Student: The target is Roadblock/LAMTOR2 domain-containing protein, and the binder is a small designed protein.
Target sequence: MSGIEDTETPLPRRTARGTGTLPPPRPLPPSLAGSTSLPYPAIGHELSELRLQIPGVHGCVLGGVDGLLITHNLQTDVDPSDLAALAATTYGLGRQVGLRLGQGDFQQSTVRNASGYLSVYAVSSQALLAVVGEDSINVARLHLHAPPVARRLEALLEQAVHGS
Starting binder sequence: MTREERREMLELALLIILGAIPHQARLVARFRRMLAEVEGLGGDTERQIRSSLRLLERALREYKRIERAIRRALREVAA

A model of the two together, with the target as the first chain:
């Protein structure tokens, strides 16, 4: 072929990171975040139930134990991706407490701060529900209403895996 | 609290923090890989990953600081 040495057209564009991956689609990591098969409208409905039923809830985040945001309905300045990451951090410590005390799997952890409230509930072995609210939130209502929502969220996530 | 009770409590706290550190390190590593794949593209995705990575890195440093403080306290109880 003519000009093979000169047809070393500009080298294929390489990222500064040295990957040889030109534009082919890149498989996403196995994660619930970004999945196109999840029933997002039904998930959003469940998150809305918590925000509407419990005064003082600013909103909710559904995230993975891998720290990645699945979806949310926050109505505050807090970045939902940051909250998903912080929920995974909270889960990691809480899981160790349960392990070391022989108390079984993580179910929930709650942090009350001077001006805010964060509660993290297990949804599944891979997913977490984080509820953000005011420091004056009615904790008894939260703990009454959030576990049933977490169970329904688990069912929706399981349905997507099997019923897609 | 007795010296023995204090030592036992510190040892439990050490085990808990040492168990939490690997998971936190994995979160950091995952977000670093994600950032490397999108770096330079700009937009909300890169910004969100950078923000979350900073938070996760701070938490990892704090866990390691807590580990060091517990180990120092254990040395003081042993003295």
């Amino acid at each position: 072929m003519s000009g093979i040495e000169d047809t070393e057209t500009p080298l294929p564009r390489r990222t500064a990171r040295g990957t040889g991956t030109l534009p082919p689609p890149r498989p996403l990591p196995p994660s619930l975040a970004g999945s196109t098969s999840l029933p997002y409208p039904a998930i959003g409905h469940e998150l809305s139930e918590l925000r509407l039923q419990i005064p003082g809830v600013h909103g909710c985040v559904l995230g993975g134990v891998d720290g990645l945001l699945i979806t949310h309905n926050l109505q505050t300045d807090v970045d939902p991706s940051d909250l998903a990451a912080l929920a995974a951090t909270t889960y990691g410590l809480g899981r160790q407490v349960g392990l070391r005390l022989g108390q079984g799997d993580f179910q929930q952890s709650t942090v009350r701060n001077a001006s805010g409230y964060l509660s993290v509930y297990a949804v599944s072995s891979q997913a977490l529900l984080a509820v953000v609210g005011e420091d004056s939130i009615n904790v008894a209502r939260l703990h009454l209403h959030a576990p049933p929502v977490a169970r329904r969220l688990e069912a929706l996530l399981e349905q997507a895996v099997h019923g897609s | 609290m007795t010296r023995e009770e204090r030592r036992e409590m510190l040892e439990l706290a050490l085990l808990i923090i040492l168990g939490a550190i690997p998971h936190q390190a994995r979160l950091v590593a995952r977000f670093r890989r994600m950032l490397a794949e999108v770096e330079g593209l700009g937009g909300d995705t890169e910004r969100q990953i950078r923000s979350s990575l900073r938070l996760l890195e701070r938490a990892l440093r704090e866990y390691k600081r807590i580990e060091r403080a517990i180990r120092r306290a254990l040395r003081e109880v042993a003295a």

Tutor: Everything here, structures and outcomes alike, is computed by a model that scores predicted interfaces; nothing has been measured.

Student: The first step changes one residue, Q48→S, on the binder's second helix. Q48 makes only glancing contact with the target's D79, S81 and D82. What happens?

Tutor: Computed binding goes up, so S48 joins the baseline. The serine now hydrogen-bonds to the target's D79 and S81. A short hydroxyl side chain probably suits this polar patch better than a longer amide that found no firm partner.

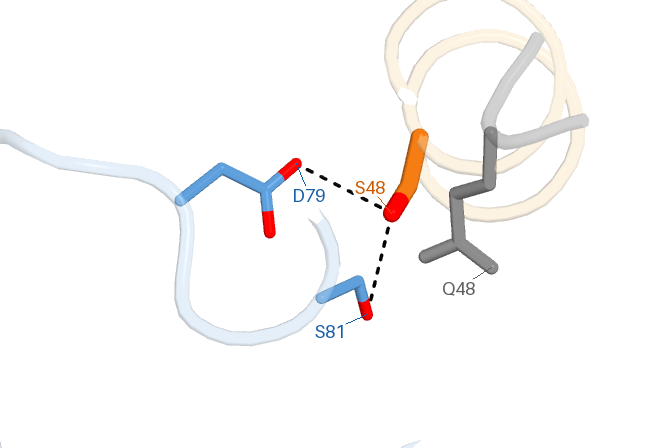
Close-up of Q48→S, with the old side chain gray, the new one orange and the target's D79 and S81 blue. In every panel, a dashed line is a polar contact in that particular model; the text goes by what most predictions agree on, which may be fewer bonds.

Student: Next is L18→I, on the first helix. L18 has no steady contact with the target.

Tutor: The prediction hardly moves, and the baseline keeps L18. I18 has no steady target contact either. Swapping one greasy side chain for another of the same size, away from the target, would be expected to matter little.

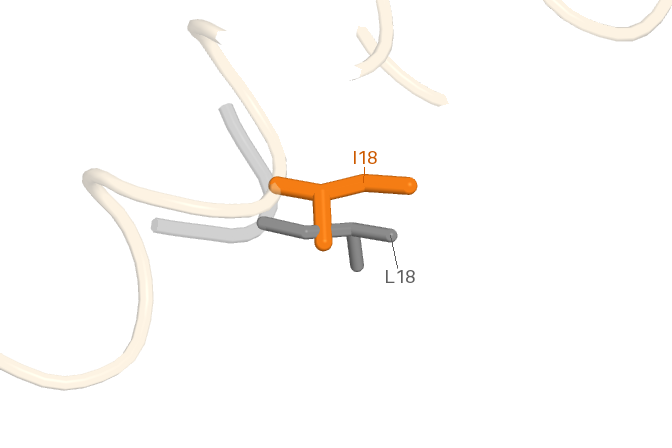
Close-up of L18→I, where no target residue is close enough to be drawn.

Student: Now a pair on the first helix, H23→W/F31→H. H23 hydrogen-bonds to the backbone of the target's V65 and packs against A88, Y91 and G92. F31 lies against the target's G67 and L68.

Tutor: Together they are predicted to stabilize the complex, and both enter the baseline. W23 packs against the target's L28, V65, Y91 and G92 and hydrogen-bonds to the backbone of A88. H31 keeps its contacts with G67 and L68 and adds a hydrogen bond to the backbone of D66. The binder also shifts: its R26 and L27 now reach the target's L28, while A20 loses L93 and the S52 side chain loses its hydrogen bond to D82. A large aromatic at 23 plausibly fills this mostly nonpolar surface better, but the pair was tried together, so the credit can't be divided.

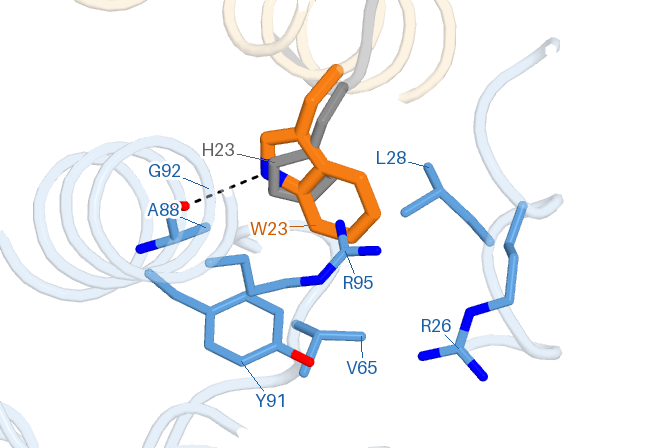
Close-up of H23→W, the old binder laid onto the new pose, with the target's R26, L28, V65, A88, Y91, G92 and R95.

Student: The next step has three edits, E8→K/L27→Q/L55→F. E8 forms a salt bridge with the target's R14, L27 packs on the target's L28, D66 and A88, and L55 sits against D82 from the second helix.

Tutor: This is a large predicted loss, and the baseline stays put. The model can't place this variant reliably, so there are no new contacts to interpret. E8→K does put a positive charge where a negative one faced an arginine, which may contribute, but nothing separates the three edits.

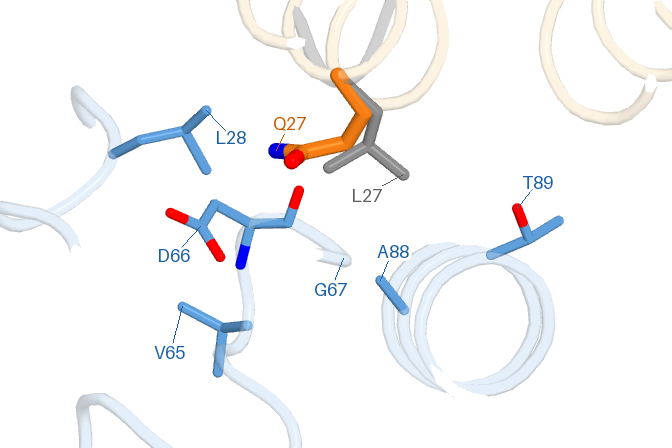
Close-up of L27→Q, the variant laid onto the earlier design's pose, with the target's L28, V65, D66, G67, A88 and T89.

Student: And I16→S/S52→N? I16, on the first helix, packs on the target's V97 and R100. S52, on the second, hydrogen-bonds to D82 through its own backbone.

Tutor: The pair is expected to hurt badly, and neither edit is kept. Again the predicted pose is too uncertain to read contacts from. One suspicion is that a small polar serine gives up the nonpolar packing I16 supplied, though S52→N could share the blame.

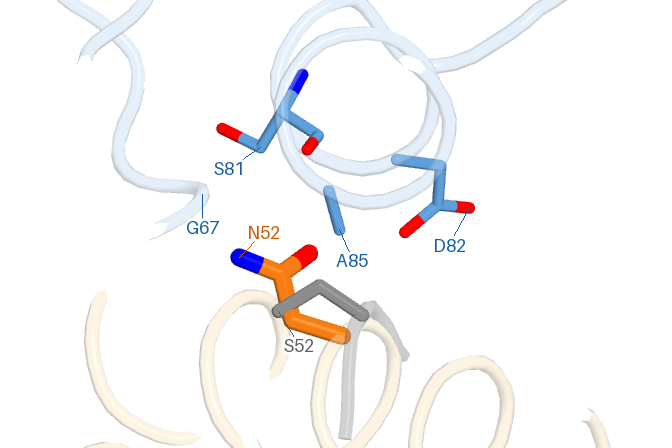
Close-up of S52→N, with the target's G67, S81, D82 and A85.

Student: Back to the middle of the first helix, with P22→E/R26→Q. P22 touches the target's P25, and the binder's R26 packs on the target's L28.

Tutor: That is a predicted gain, and both edits go into the baseline. E22 still rests on the target's P25. Q26 still packs on L28 and adds hydrogen bonds to the backbone of the target's R26 and L28; elsewhere, I16 loses its contact with V97. The glutamine's polar amide likely suits the exposed backbone of this loop, but P22→E came along, so the gain belongs to the pair.

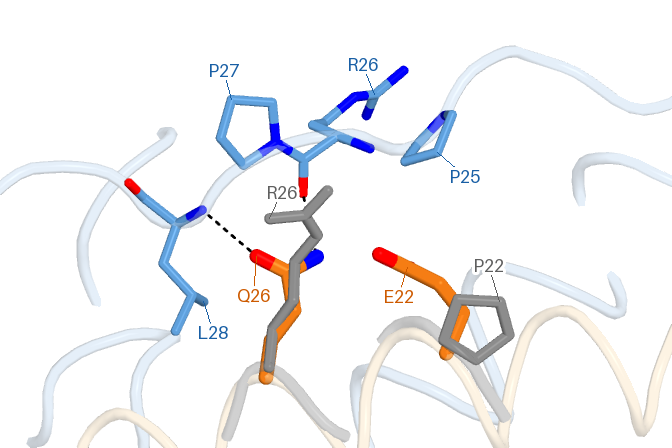
Close-up of R26→Q and P22→E, with the target's P25, R26, P27 and L28.

Student: Then R7→M/R30→L/A59→E. R7 has no steady target contact and A59 only grazes T89. R30 is busier: it packs on the target's L28, D66 and L68, hydrogen-bonds to the backbone of P29 and forms a salt bridge with D66.

Tutor: The trio is a much poorer predicted binder, and the baseline keeps all three original residues. L30 holds on to the packing but loses the salt bridge and the hydrogen bond. M7 and E59 make no steady contact, L55 picks up L86, and H31 drops its hydrogen bond to the backbone of G67. Leaving the target's D66 without its positive partner is a likely cost, although the edits weren't tested singly.

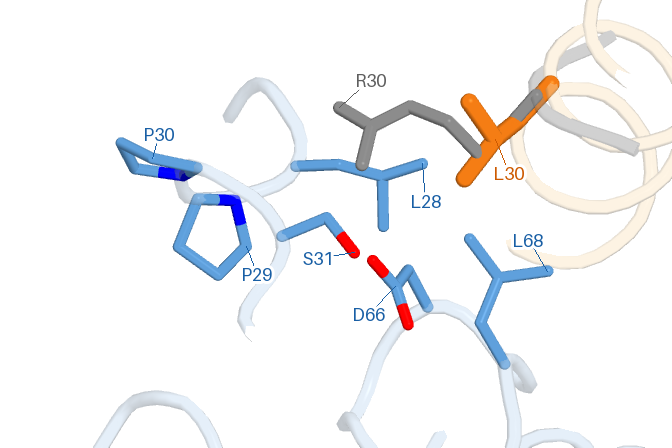
Close-up of R30→L, with the target's L28, P29, P30, S31, D66 and L68.

Student: What about L15→A/M34→L, both on the first helix? L15 packs on the target's R100 and M34 on L68.

Tutor: No real change is predicted, so the baseline stays as it was. A15 still touches R100, L34 still touches L68, and the S52 side chain gains a hydrogen bond to the backbone of S81. Since both replacements are nonpolar and keep their contacts, a flat result is plausible.

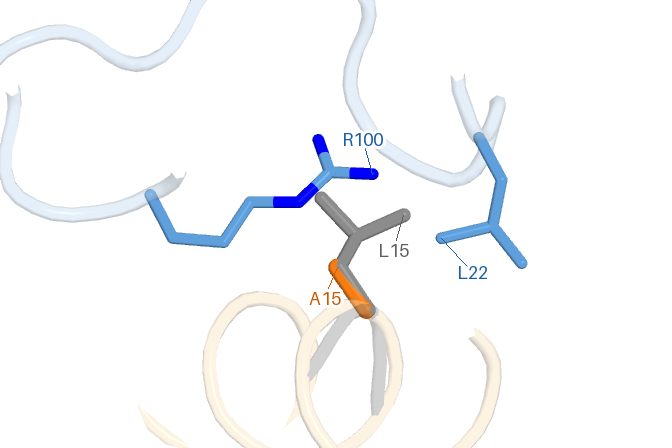
Close-up of L15→A, the old binder laid onto the new pose, with the target's L22 and R100.

Student: Position 16 comes up again in I16→N/R71→L. In the current baseline I16 packs on the target's R100, while R71, on the second helix, has no steady target contact.

Tutor: Computed binding goes down sharply, and I16 and R71 remain. Yet N16 looks busy: it packs on R100, hydrogen-bonds to it, and makes a backbone hydrogen bond to Q96. Y63 also gains contact with L93. The contact list therefore doesn't explain the drop; the loss of a nonpolar side chain at 16 is a possible reason, not an isolated one.

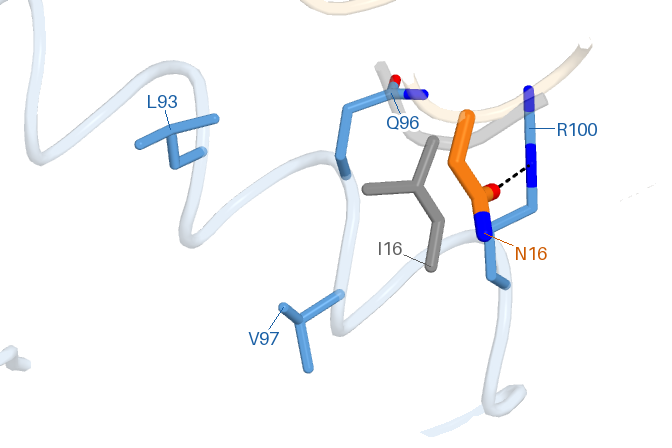
Close-up of I16→N, with the target's L93, Q96, V97 and R100.

Student: Now Q26→I/R30→F/R71→F. Q26 has its hydrogen bonds to the backbone of the target's R26 and L28, R30 its salt bridge with D66 and hydrogen bond to P29's backbone, and R71 still touches nothing steadily.

Tutor: It is a poorer predicted binder, and the baseline is unchanged. I26 packs on L28 and F30 on L28, D66 and L68, but the hydrogen bonds and salt bridge from these two positions are gone. The binder's E22, L27 and H31 each lose a contact too. Greasy side chains can keep the packing here, but they can't replace the polar and charged partners, which probably counts against the set.

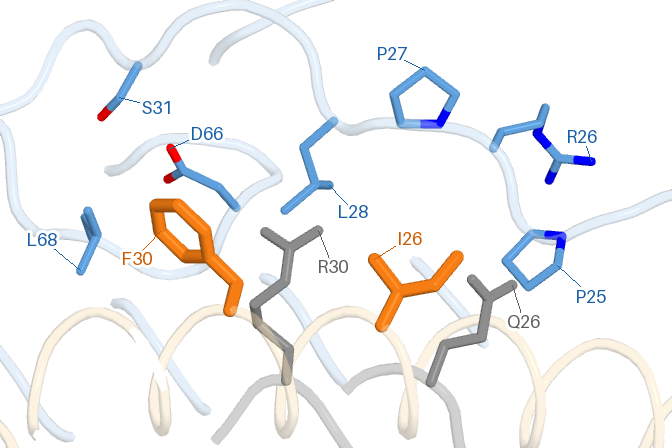
Close-up of R30→F and Q26→I, with the target's P25, R26, P27, L28, S31, D66 and L68.

Student: Next, E8→D/L55→Y. E8 now has no steady target contact, and L55 packs on the target's D82.

Tutor: A predicted loss, so both original residues stay. D8 touches nothing steadily and Y55 still packs on D82, so the contacts don't account for it. The tyrosine's extra bulk may fit poorly, but that is only a guess.

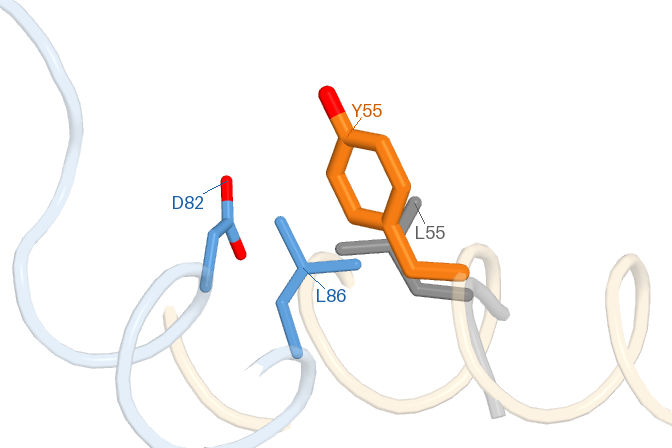
Close-up of L55→Y, with the target's D82 and L86.

Student: Three edits on the second helix: D44→Q/T45→R/Y63→F. D44 and T45 have no steady target contact, and Y63 just brushes the target's T89 and L93.

Tutor: The set is expected to help, and all three edits join the baseline. F63 now packs properly on T89, Q44 comes within light touch of D79, and R45 stays clear of the target. Removing an acidic side chain near the target's acidic D79 may ease repulsion, but no single edit can claim the gain.

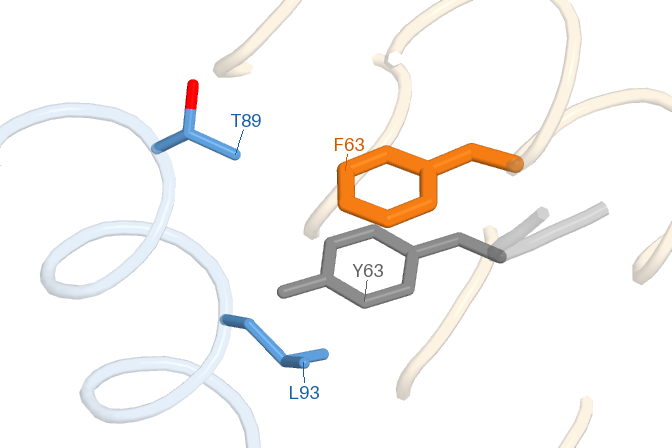
Close-up of Y63→F, with the target's T89 and L93.

Student: L15→A returns, in L15→A/Q26→M/K64→Q. L15 packs on R100, Q26 hydrogen-bonds to the loop backbone and packs on L28, and K64 has no steady target contact.

Tutor: The set comes out level with the baseline, which isn't replaced. A15 still meets R100, M26 packs on the target's P25 and L28 without the hydrogen bonds, and Q64 touches nothing steadily. Perhaps the flexible, nonpolar methionine makes up in packing what it loses in polar contact.

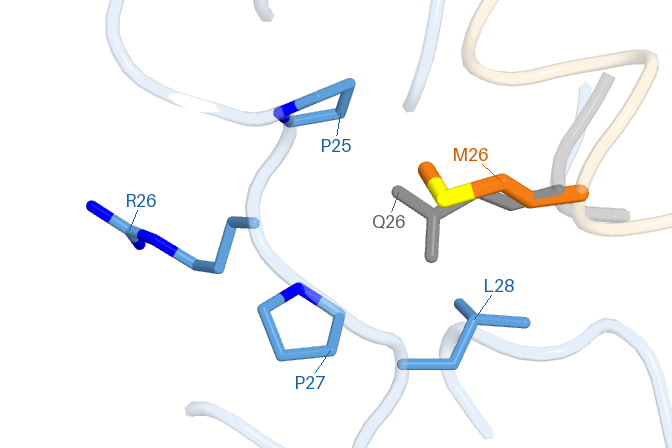
Close-up of Q26→M, with the target's P25, R26, P27 and L28.

Student: A single edit now, W23→V. W23 packs on the target's L28, V65, Y91 and G92 and hydrogen-bonds to the backbone of A88.

Tutor: This one is predicted to destabilize the complex, so W23 stays. V23 keeps none of those contacts and packs only on P25; the pose shifts, and Q26 loses its hydrogen bond to L28's backbone. Valine is probably too small to cover what tryptophan covered, and here no other edit confuses the comparison.

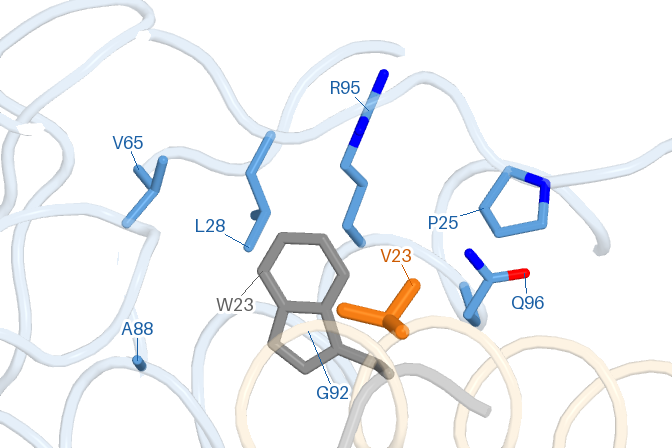
Close-up of W23→V, with the target's P25, L28, V65, A88, G92, R95 and Q96.

Student: And Q26→L/L56→Y? Q26 has the same loop contacts as before, and L56, on the second helix, packs on the target's A85.

Tutor: Computed binding falls a long way, and the baseline holds. L26 packs on L28 but has no hydrogen bonds. Y56 keeps A85 and gains a hydrogen bond to the backbone of G67, and S52 gains one to that of S81. Meanwhile R30 loses its packing on D66 and L68, and H31 its hydrogen bond to G67. The larger tyrosine may disturb its neighbors, though the pair leaves that open.

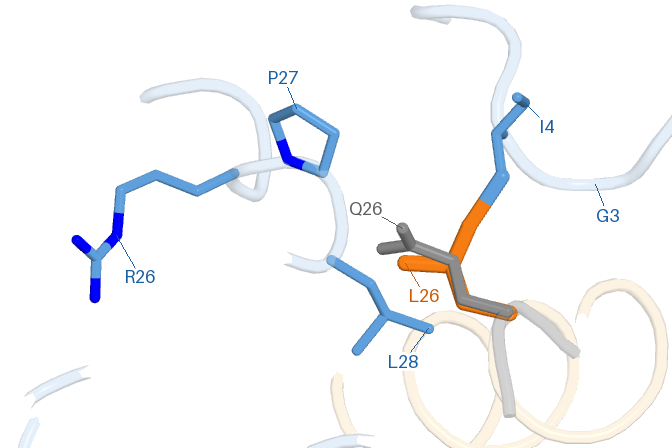
Close-up of Q26→L, with the target's G3, I4, R26, P27 and L28.

Student: Then L12→K/L18→N/Q24→L, all on the first helix. L12 packs on the target's R100, L18 has no steady contact, and Q24 both hydrogen-bonds to and packs on T89.

Tutor: A large predicted loss; none of the three is adopted. K12 no longer touches R100, N18 makes no steady contact, and L24 packs on T89 without the hydrogen bond. F63 loses T89 as well. A lysine near the target's arginine sets like charges against each other, a likely part of the problem.

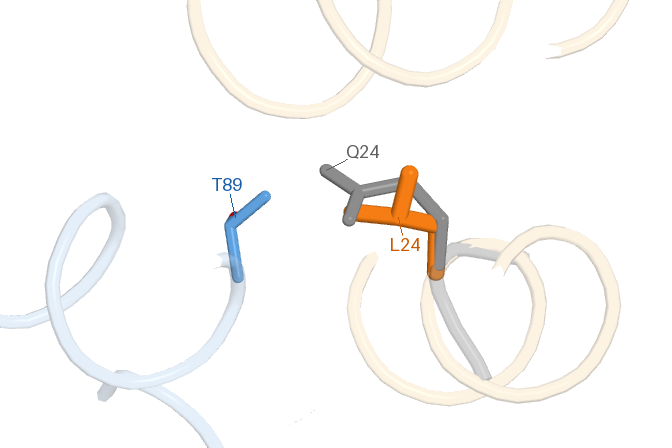
Close-up of Q24→L, with the target's T89.

Student: Now L15→I/A20→V. L15 packs on R100 and A20 on the target's L93.

Tutor: The pair is a poorer predicted binder, so L15 and A20 stay. Oddly, contacts increase: I15 reaches L22 as well as R100, and V20 reaches Q96 as well as L93. The contacts don't explain the loss.

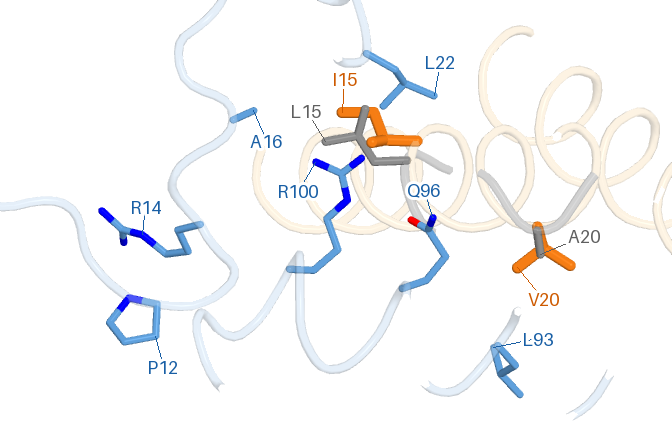
Close-up of L15→I and A20→V, with the target's P12, R14, A16, L22, L93, Q96 and R100.

Student: So which design finishes as the best?

Tutor: The baseline set by D44→Q/T45→R/Y63→F, which also carries Q48→S, H23→W/F31→H and P22→E/R26→Q. It is predicted to bind far better than the start.
Final binder sequence: MTREERREMLELALLIILGAIEWQAQLVARHRRMLAEVEGLGGQRERSIRSSLRLLERALREFKRIERAIRRALREVAA

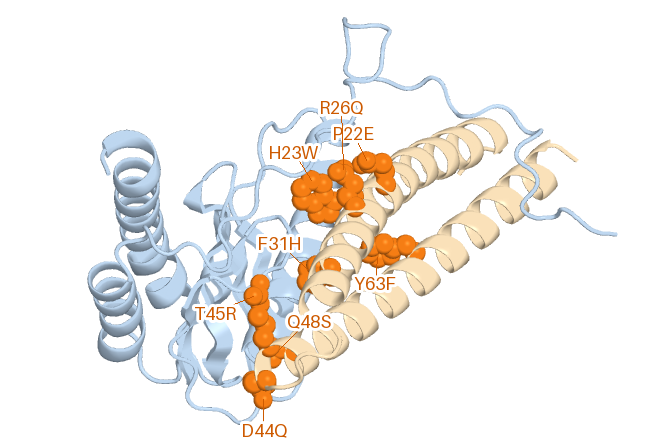
The whole final complex, target pale blue and binder pale orange, with the side chains that differ from the start as orange spheres.

Student: What does this target want from a binder?

Tutor: The predictions favor a first helix that does most of the work. At 23 they favor a large aromatic: tryptophan beats valine in a clean comparison. At 30 they favor arginine, which pairs with the target's D66; leucine and phenylalanine both appear in losing sets. At 16, keep a nonpolar side chain, since serine and asparagine each came with a large loss, though never alone. L12 and L27 also look worth keeping nonpolar, on thinner evidence.

Position 26 is subtler. Glutamine suits the loop backbone around the target's R26 and L28, but methionine sits in a set that breaks even, so those hydrogen bonds may not be essential. Position 15 tolerates alanine in two level sets.

On the second helix, small polar side chains suit the patch around the target's D79, S81 and D82. Serine at 48 is the clear case, as it was tested alone. Leucine is the safer choice at 55 and 56, because the sets with aromatics there all lose.

Avoid positive charge beside the target's R100, avoid stripping the positive partner from D66, and don't judge an edit by its number of contacts: some losing variants gained them.